# Tuning a nanobody against a Schlafen AlbA-2 domain protein

The target is a Schlafen AlbA-2 domain-containing protein from Candidatus Desantisbacteria.

Target sequence: MFLLANQEDLEKLLTELKVLSKETEWVEFKVDHYDPQEIGEYISALSNSACLHHKEKGYLVFGIEDKTHNVMGTHIKPKQKKVRGEELEHWLARQLNPRIDFVIHEFPYSGQKKRQSISKTKGLMIAIIRN

Starting nanobody, numbered sequentially along the chain: QVQLVESGGGLVQPGGSLRLSCAASRSISSFLYMGWYRQAPGKERESVASHNDEGEALYADSVKGRFTISRDNAKNTVYLQMNSLKPEDTAVYYCTTRLKGSREDSWGQGTQVTVSS

A model of the two together, with the target as the first chain:
Amino acid sequence: MFLLANQEDLEKLLTELKVLSKETEWVEFKVDHYDPQEIGEYISALSNSACLHHKEKGYLVFGIEDKTHNVMGTHIKPKQKKVRGEELEHWLARQLNPRIDFVIHEFPYSGQKKRQSISKTKGLMIAIIRN
Amino acid sequence: QVQLVESGGGLVQPGGSLRLSCAASRSISSFLYMGWYRQAPGKERESVASHNDEGEALYADSVKGRFTISRDNAKNTVYLQMNSLKPEDTAVYYCTTRLKGSREDSWGQGTQVTVSS
């Protein structure tokens, strides 16, 4: 399930996640403001919640408004952002003890409902967290 | 603890402009972000515009191209310039922030914007 996903697969996944109940504990939506420590805490919490609900995966999504599910986009660049000189993604992997497997995808999202809305593509980020 | 004070709301005709201000009690370099939300009667509070701690802006699609967020670090103030206002922009506008390292957002009391002929 953690195969290299293309944009269409990620957009389909996001569409499925957005229709889940607001009380879905293994999925978290954020817009763009993040603290590296907070991201690590979300990954850990989502891994635990997925396990408790017998889900294979947890999901942390940036670029989506939590209450409205409006697509805002995000400027997070996990493979370029640094925490004290270390890449954010690597830093997160080292901070999670015991180890939690996750993969981060950056992808454009257009909503796919309207052909005329090509210019409304937004960059999103999803962390897919394995149990 | 952060105190936020919004100003600049009011009644304006469609097509008009307003500038909202949000003055903070702390240096905005201490913030993870500053931003604007709005809430119309009977609707969920929604994000309008924000700046992250690197100064990058995000806008809701409904306001992109019409609203501009900016800040003045020396005055600890964030602005929302609202142009080409429409009746659907009518709402209470709230300024919000989160200190770096905090898990809780701080909110102002809100300022009413009414777009009506």
């Amino acid at each position: 399930m953690f195969l290299l996903a293309n944009q269409e697969d990620l957009e389909k996944l996001l569409t499925e996640l957005k229709v889940l109940s607001k009380e879905t504990e293994w999925v978290e939506f954020k817009v763009d403001h993040y603290d590296p420590q907070e991201i690590g805490e979300y990954i850990s919490a989502l891994s635990n919640s997925a396990c408790l609900h017998h889900k294979e995966k947890g999901y942390l999504v940036f670029g989506i408004e939590d209450k409205t599910h409006n697509v805002m986009g995000t400027h997070i660049k996990p493979k370029q952002k640094k925490v004290r000189g270390e890449e954010l993604e690597h830093w997160l992997a080292r901070q999670l003890n015991p180890r939690i497997d996750f993969v981060i995808h950056e992808f454009p999202y257009s909503g796919q409902k309207k052909r005329q809305s090509i210019s409304k593509t937004k960059g999103l980020m999803i962390a897919i967290i394995r149990n | 603890q952060v105190q936020l004070v919004e100003s600049g709301g009011g009644l304006v005709q469609p097509g008009g402009s307003l500038r909202l201000s949000c003055a903070a009690s702390r240096s905005i370099s201490s913030f993870l972000y500053m931003g604007w939300y709005r809430q119309a009667p009977g609707k969920e509070r929604e994000s309008v515009a924000s700046h992250n701690d690197e100064g990058e802006a995000l806008y809701a699609d409904s306001v992109k191209g019409r609203f501009t967020i900016s800040r003045d670090n020396a005055k600890n103030t964030v602005y929302l310039q609202m142009n080409s206002l429409k009746p659907e922009d009518t709402a209470v506008y709230y300024c919000t922030t989160r200190l770096k390292g905090s898990r809780e957002d701080s909110w102002g009391q809100g300022t009413q914007v009414t777009v009506s002929s």

Every structure and binding outcome here comes from computation, not from experiment.

## Step 1: L58W

The binder's L58, in CDR2, rests against the target's D32, G73 and H75. With tryptophan in its place, the predicted grip on the target loosens sharply.

The variant has no reliable pose, so there are no new contacts to inspect. The rigid double ring probably fits poorly in a spot that suits leucine. The starting design remains the parent sequence.

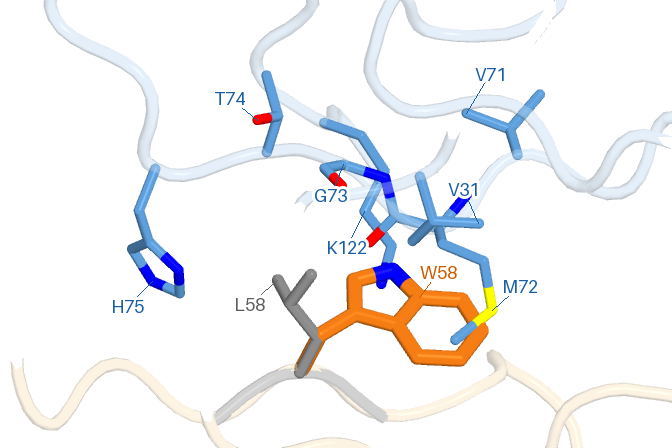
L58W overlaid near the target's G73, T74 and H75, with the old side chain gray, the new one orange and target residues blue. Each close-up shows one of several predicted models, with close polar atoms joined by dashes; the discussion ignores those that don't recur across predictions.

## Step 2: R98Y

In CDR3, R98 forms a salt bridge with the target's E38, although it also sits near the like-charged K30. Given R98Y, predicted binding drops steeply.

No convincing complex emerges. Tyrosine removes the possible repulsion from K30 but cannot form the salt bridge, which suggests that the attraction matters more. R98 stays.

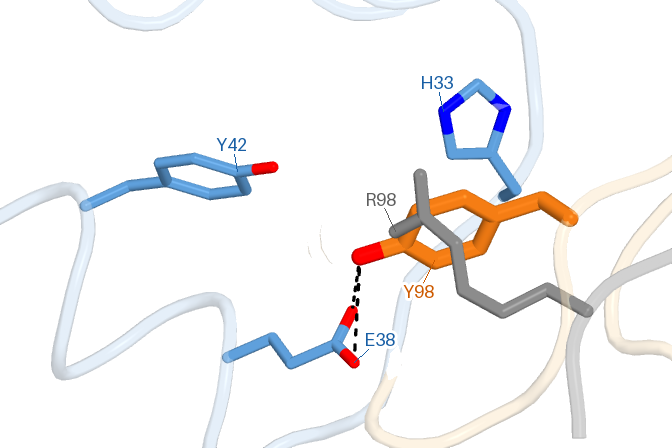
R98Y beside the target's H33, E38 and Y42.

## Step 3: Y33F+L58F+Y59Q+R103P

The binder's Y33 leans on the target's H33, and L58 on D32, G73 and H75. The backbone of Y59 hydrogen-bonds to the target's K122, while R103 pairs with E41. If you make all four swaps, predicted binding goes down a long way.

The pose is uncertain. Proline removes a charge and constrains CDR3, and phenylalanine may be awkward at 58, but neither can be singled out. The parent sequence is unchanged.

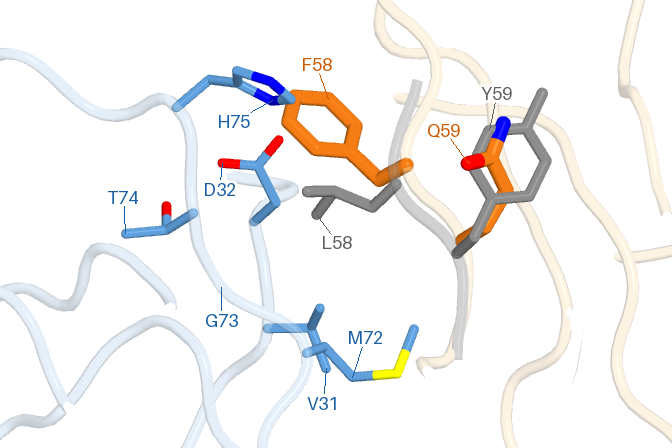
L58F and Y59Q overlaid near the target's D32, G73 and H75.

## Step 4: L32K+N52Q+E56N+A57G

L32, in CDR1, lies against the target's H33, Y34 and D35. In CDR2, N52 hydrogen-bonds to the target's D32, E56 rests on H75, and A57 only grazes that histidine. Predicted binding under these swaps is badly impaired.

The binder finds no dependable position. Lysine might look like a partner for D35, but any benefit is hidden in a set that also reshapes three CDR2 residues. None is kept.

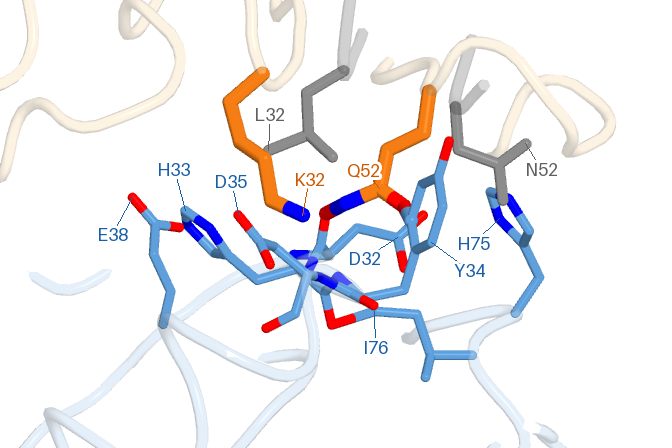
L32K and N52Q with the target's D32, H33, Y34, D35 and H75.

## Step 5: L58S

This swap puts a small polar residue where the binder's leucine meets the target's D32, G73 and H75. In the parent sequence, L58S greatly weakens predicted binding.

Again there is no trustworthy pose. Serine probably leaves a gap, and since tryptophan also fares badly, the site seems to favor a hydrophobic side chain of about leucine's size. L58 stays.

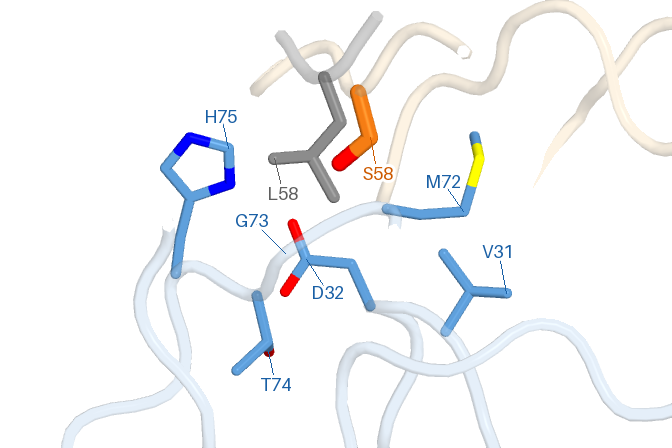
L58S near the target's D32, G73 and H75.

## Step 6: E56G+A57D+K100R+R103K

E56 lies against the target's H75, which A57 just brushes. In CDR3, K100 has no lasting target contact and R103 forms a salt bridge with E41. With these swaps, the binder is expected to end up binding worse.

The decline is plain, though smaller than the earlier ones, and the pose is unresolved. Both CDR3 swaps conserve charge, so the CDR2 pair is a tempting but unproven culprit. The set is dropped.

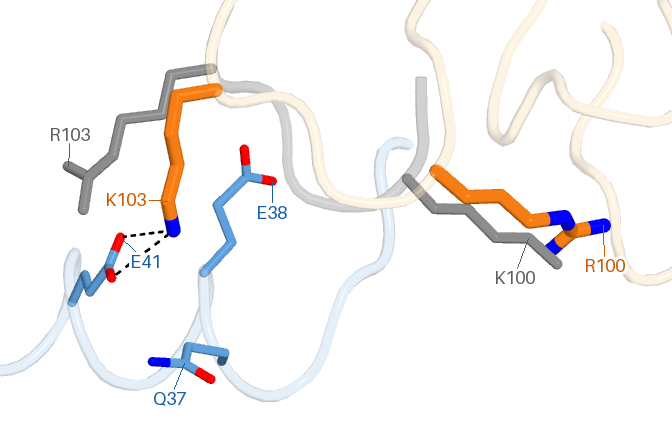
R103K and K100R with the target's Q37, E38 and E41.

## Step 7: E56T

The binder's E56, which rests on the target's H75, becomes a shorter, neutral, branched residue. The modelled grip of the E56T variant loosens considerably.

No clear binding arrangement remains. Glutamate's reach or charge may matter, but its modest contact does not readily explain so large an effect. E56 is retained.

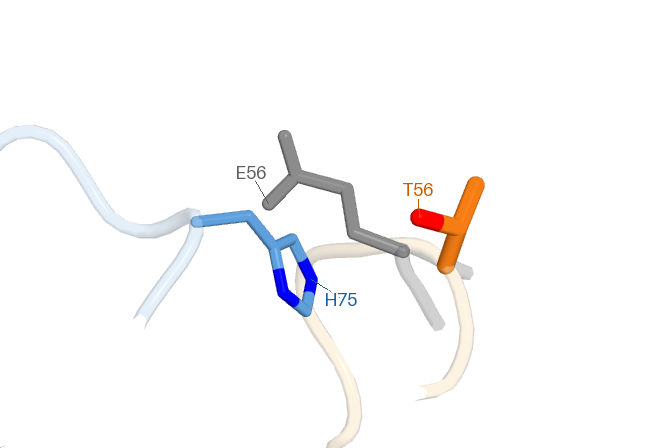
E56T next to the target's H75.

## Step 8: Y33T+E56I+Y59K+R103G

The binder's Y33 and E56 touch the target's H33 and H75, respectively. Y59 holds the target's K122 through its backbone, and R103 pairs with E41. Given these four swaps, computed binding falls a long way.

The complex cannot be placed with confidence. Glycine forfeits a salt bridge and isoleucine replaces a glutamate that already looks sensitive, so this says little about threonine at 33. The parent sequence stands.

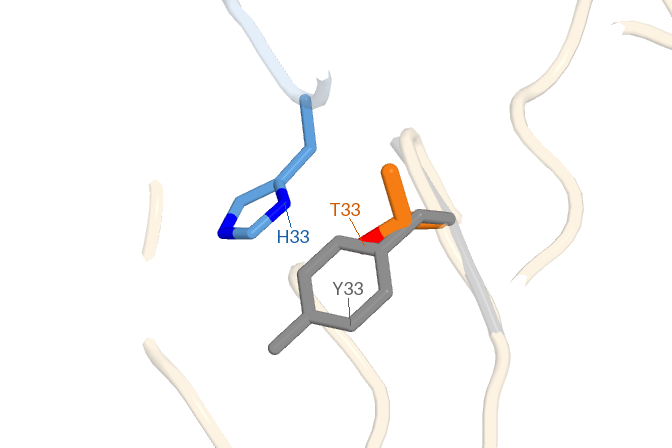
Y33T overlaid beside the target's H33.

## Step 9: L32Q+Y33S+E54Q+G101N

In CDR1, L32 lies along the target's H33, Y34 and D35, and Y33 leans on H33. CDR2's E54 forms a salt bridge with the target's K81, while CDR3's G101 skims D35. If you make these swaps, predicted binding goes up substantially.

Q32 still touches the target's H33 and adds a hydrogen bond to the Y34 backbone. S33 hydrogen-bonds to the target's D32 and H33, also bonds to H33 through its backbone, and rests against H75. Neither Q54 nor N101 makes a steady contact.

The effects spread. The binder's S50 and N52 gain hydrogen bonds to the target's H75, and framework E44 trades its salt bridge with K22 for contact with K67. E56 comes away from H75, and L58 from D32.

A plausible reading is that a polar CDR1, less bulky at 33, nestles closer and satisfies the target's hydrogen-bonding groups, though no swap is tested alone. All four enter the parent sequence.

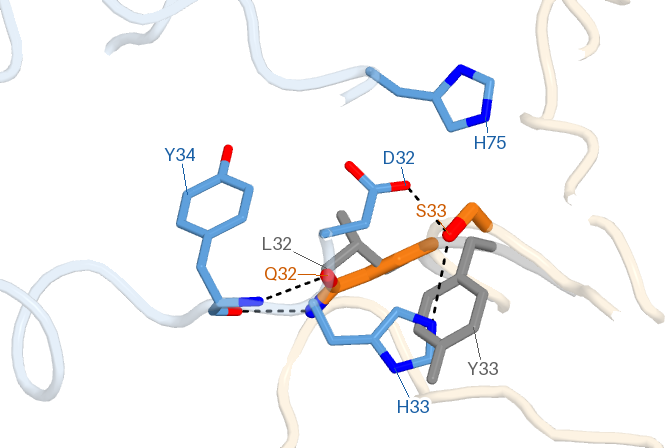
L32Q and Y33S overlaid with the target's D32, H33, Y34 and H75.

## Step 10: N52D

The binder's N52 now touches the target's H75 and hydrogen-bonds to it. Aspartate has nearly the same shape but carries a negative charge. Predicted binding under N52D is improved.

D52 still rests on H75 without the hydrogen bond, while the binder's E56 returns to the histidine and forms one. The extra negative charge may suit a patch containing the target's H75 and K77, or the gain may come through E56. D52 joins the parent sequence.

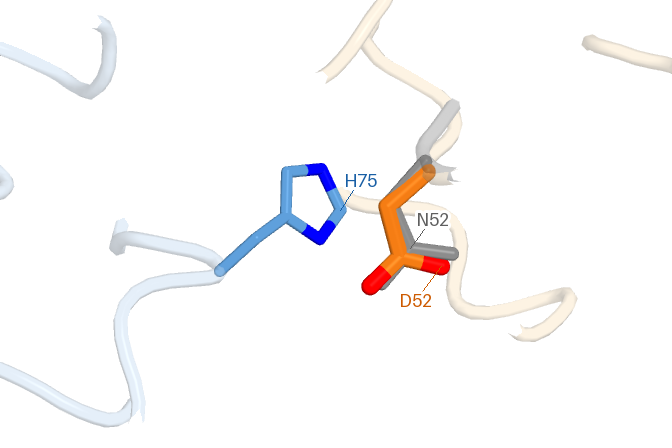
N52D beside the target's H75.

## Step 11: D52F+L58Y+T96Y+R103D

D52 rests on the target's H75, L58 covers G73, T74 and H75, and CDR3's T96 grazes H33. R103 now lies along the target's D35 and E38, with salt bridges to E38 and E41. Swapped into the parent sequence, this set severely impairs predicted binding.

No reliable pose is found. Aspartate at 103 would face an acidic patch, and three new aromatic rings could crowd the interface. Either might account for the loss, and nothing is carried forward.

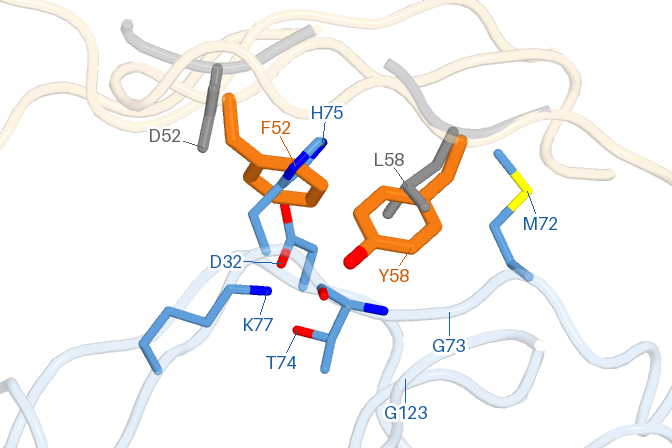
L58Y and D52F overlaid near the target's G73, T74, H75 and K77.

## Step 12: S33Y+D52N+E56T+S102E

The binder's S33 hydrogen-bonds to the target's D32 and H33. S33, D52 and E56 all touch H75, with E56 also hydrogen-bonding to it and pairing with K77. CDR3's S102 brushes the target's Y34 and D35. With this combination, the binder ends up binding far worse in the prediction.

Its placement is uncertain. Two swaps restore starting residues, and E56T has already fared poorly alone. Disrupted hydrogen bonding around the two target histidines is a likely contributor. The parent sequence stays.

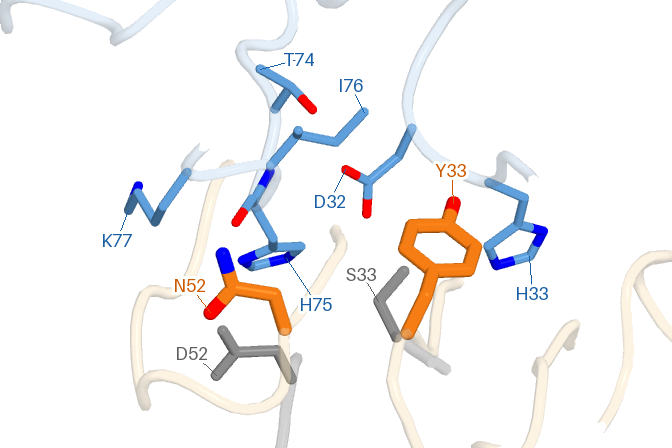
S33Y and D52N overlaid near the target's D32, H33 and H75.

## Step 13: A57L+R98Q+S102K+R103K

A57 skims the target's H75, and S102 skims Y34 and D35. R98 rests on the target's H33 and pairs with E38, while R103 bridges to both E38 and E41. This variant's predicted grip loosens markedly.

L57 still only grazes H75, and K102 finds no steady partner. Q98 touches the target's H33 and Y34 and hydrogen-bonds to the Y34 backbone. K103 keeps a salt bridge to E41, but neither position now forms one with E38.

CDR1 suffers too: Q32 loses contact with the target's H33, and S33 loses its bond to D32 and its backbone bond to H33. Those losses and the missing E38 bridges probably outweigh the new bond. The swaps are discarded.

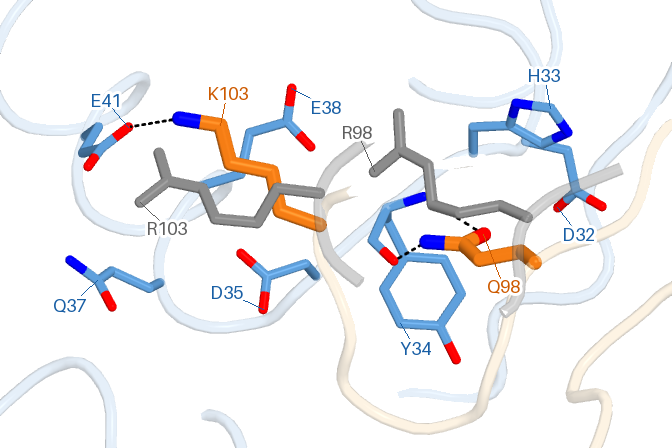
R103K and R98Q with the target's H33, Y34, E38 and E41.

## Step 14: D52S+L58F+S102D+R103K

D52 and L58 both lie against the target's H75, with L58 extending over G73 and T74. S102 lightly touches the target's Y34 and D35, and R103 pairs with E38 and E41. Given these swaps, expected binding drops sharply.

No pose can be trusted. D102 could put a negative charge near the target's D35, while D52S removes one that appears helpful beside H75. The causes cannot be separated, and the parent sequence is kept.

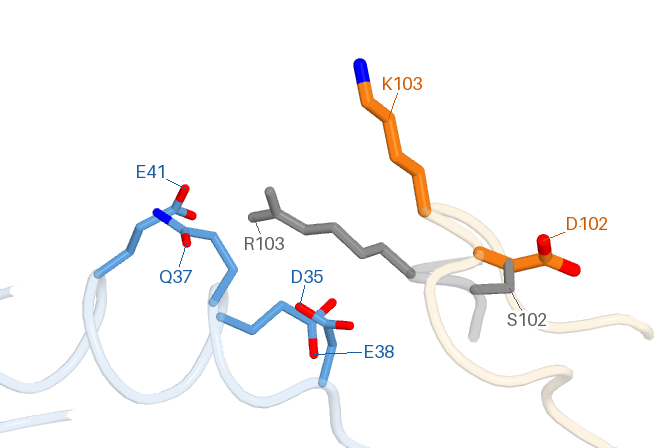
R103K and S102D overlaid near the target's D35, E38 and E41.

## Step 15: S50N+L58R+T96V+T97V

In CDR2, S50 hydrogen-bonds to the target's H75, and L58 sits on G73, T74 and H75. CDR3's T96 and T97 are at the fringe of the target's H33. If you make these changes, modelled binding goes down steeply.

The complex is again poorly defined. Arginine brings length and charge to a site that seems to prefer leucine, and asparagine may not reproduce serine's bond. Both are only suspects, and the set is left behind.

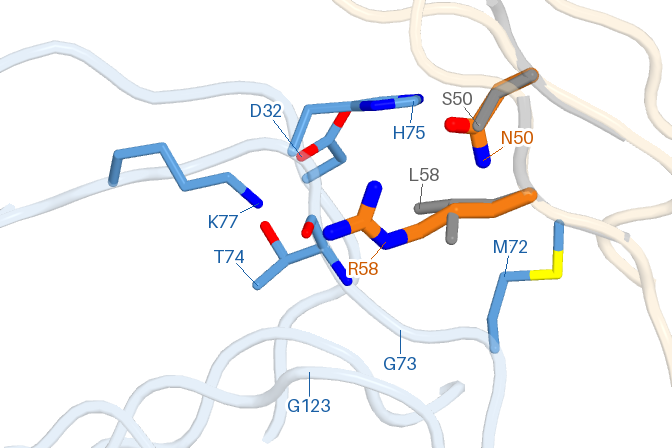
L58R and S50N overlaid near the target's G73, T74, H75 and K77.

## Step 16: S33H+A57Q+T97H+R98I

The binder's S33 hydrogen-bonds to the target's D32 and H33 and touches H75. A57 and T97 graze the target's H75 and H33, respectively, while R98 rests on H33 and pairs with E38. Predicted binding under this set is heavily impaired.

The pose shifts. The binder's new H33 bonds to the target's D32 backbone and touches D32, Y34 and H75, but no longer bonds to the target's H33. Q57 and I98 make only glancing contacts, and H97 has no steady one.

The binder's Q32 and D105 also lose their hydrogen bonds to the target's Y34 backbone and H33, respectively. Extra bulk at 33 and the lost charge at 98 may together unseat the loops. These swaps are not kept.

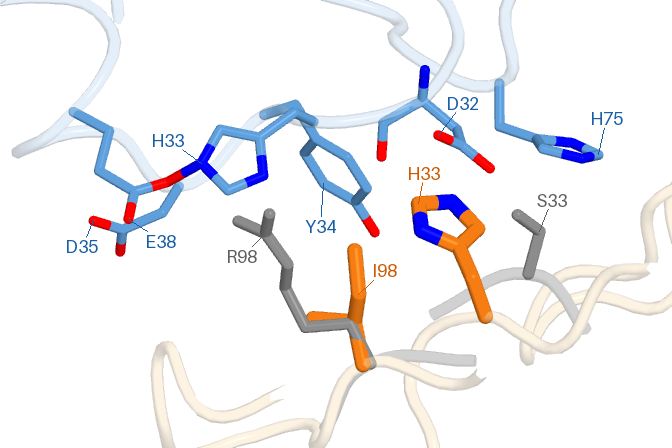
S33H and R98I with the target's D32, H33, Y34, E38 and H75.

## What this target wants from a binder

The best design is the one from step 10, carrying L32Q+Y33S+N52D+E54Q+G101N. It has a confidently modelled interface and is predicted to bind far better than the start.

Final sequence: QVQLVESGGGLVQPGGSLRLSCAASRSISSFQSMGWYRQAPGKERESVASHDDQGEALYADSVKGRFTISRDNAKNTVYLQMNSLKPEDTAVYYCTTRLKNSREDSWGQGTQVTVSS

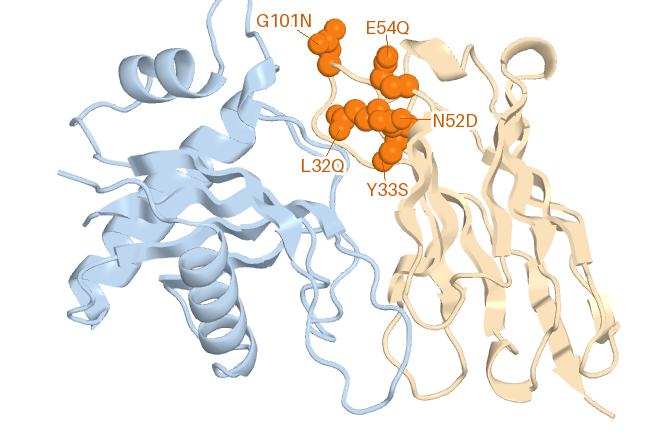
The final complex, with the target pale blue, the binder pale orange and side chains that differ from the start as orange spheres.

The predictions favor polar contacts along the target's D32, H33 and Y34. Glutamine at binder position 32 and a small serine at 33 supply hydrogen bonds there, joined by D105 from CDR3. Q32 and S33 arrive together with Q54 and N101, so their individual worth is unknown.

Around the target's H75, the favored CDR2 has a hydrogen-bonding serine at 50, acidic residues at 52 and 56, and leucine at 58. Single swaps support the last three. Nearby, the Y59 backbone and framework D61 hold the target's K122.

Facing the target's acidic E38 and E41, the predictions favor arginines at 98 and 103, although only position 98 is tested alone.

They argue against making position 58 much larger or smaller, removing the charge at 56 or 98 and, more tentatively, putting a ring back at 33 or acidic residues at 102 and 103.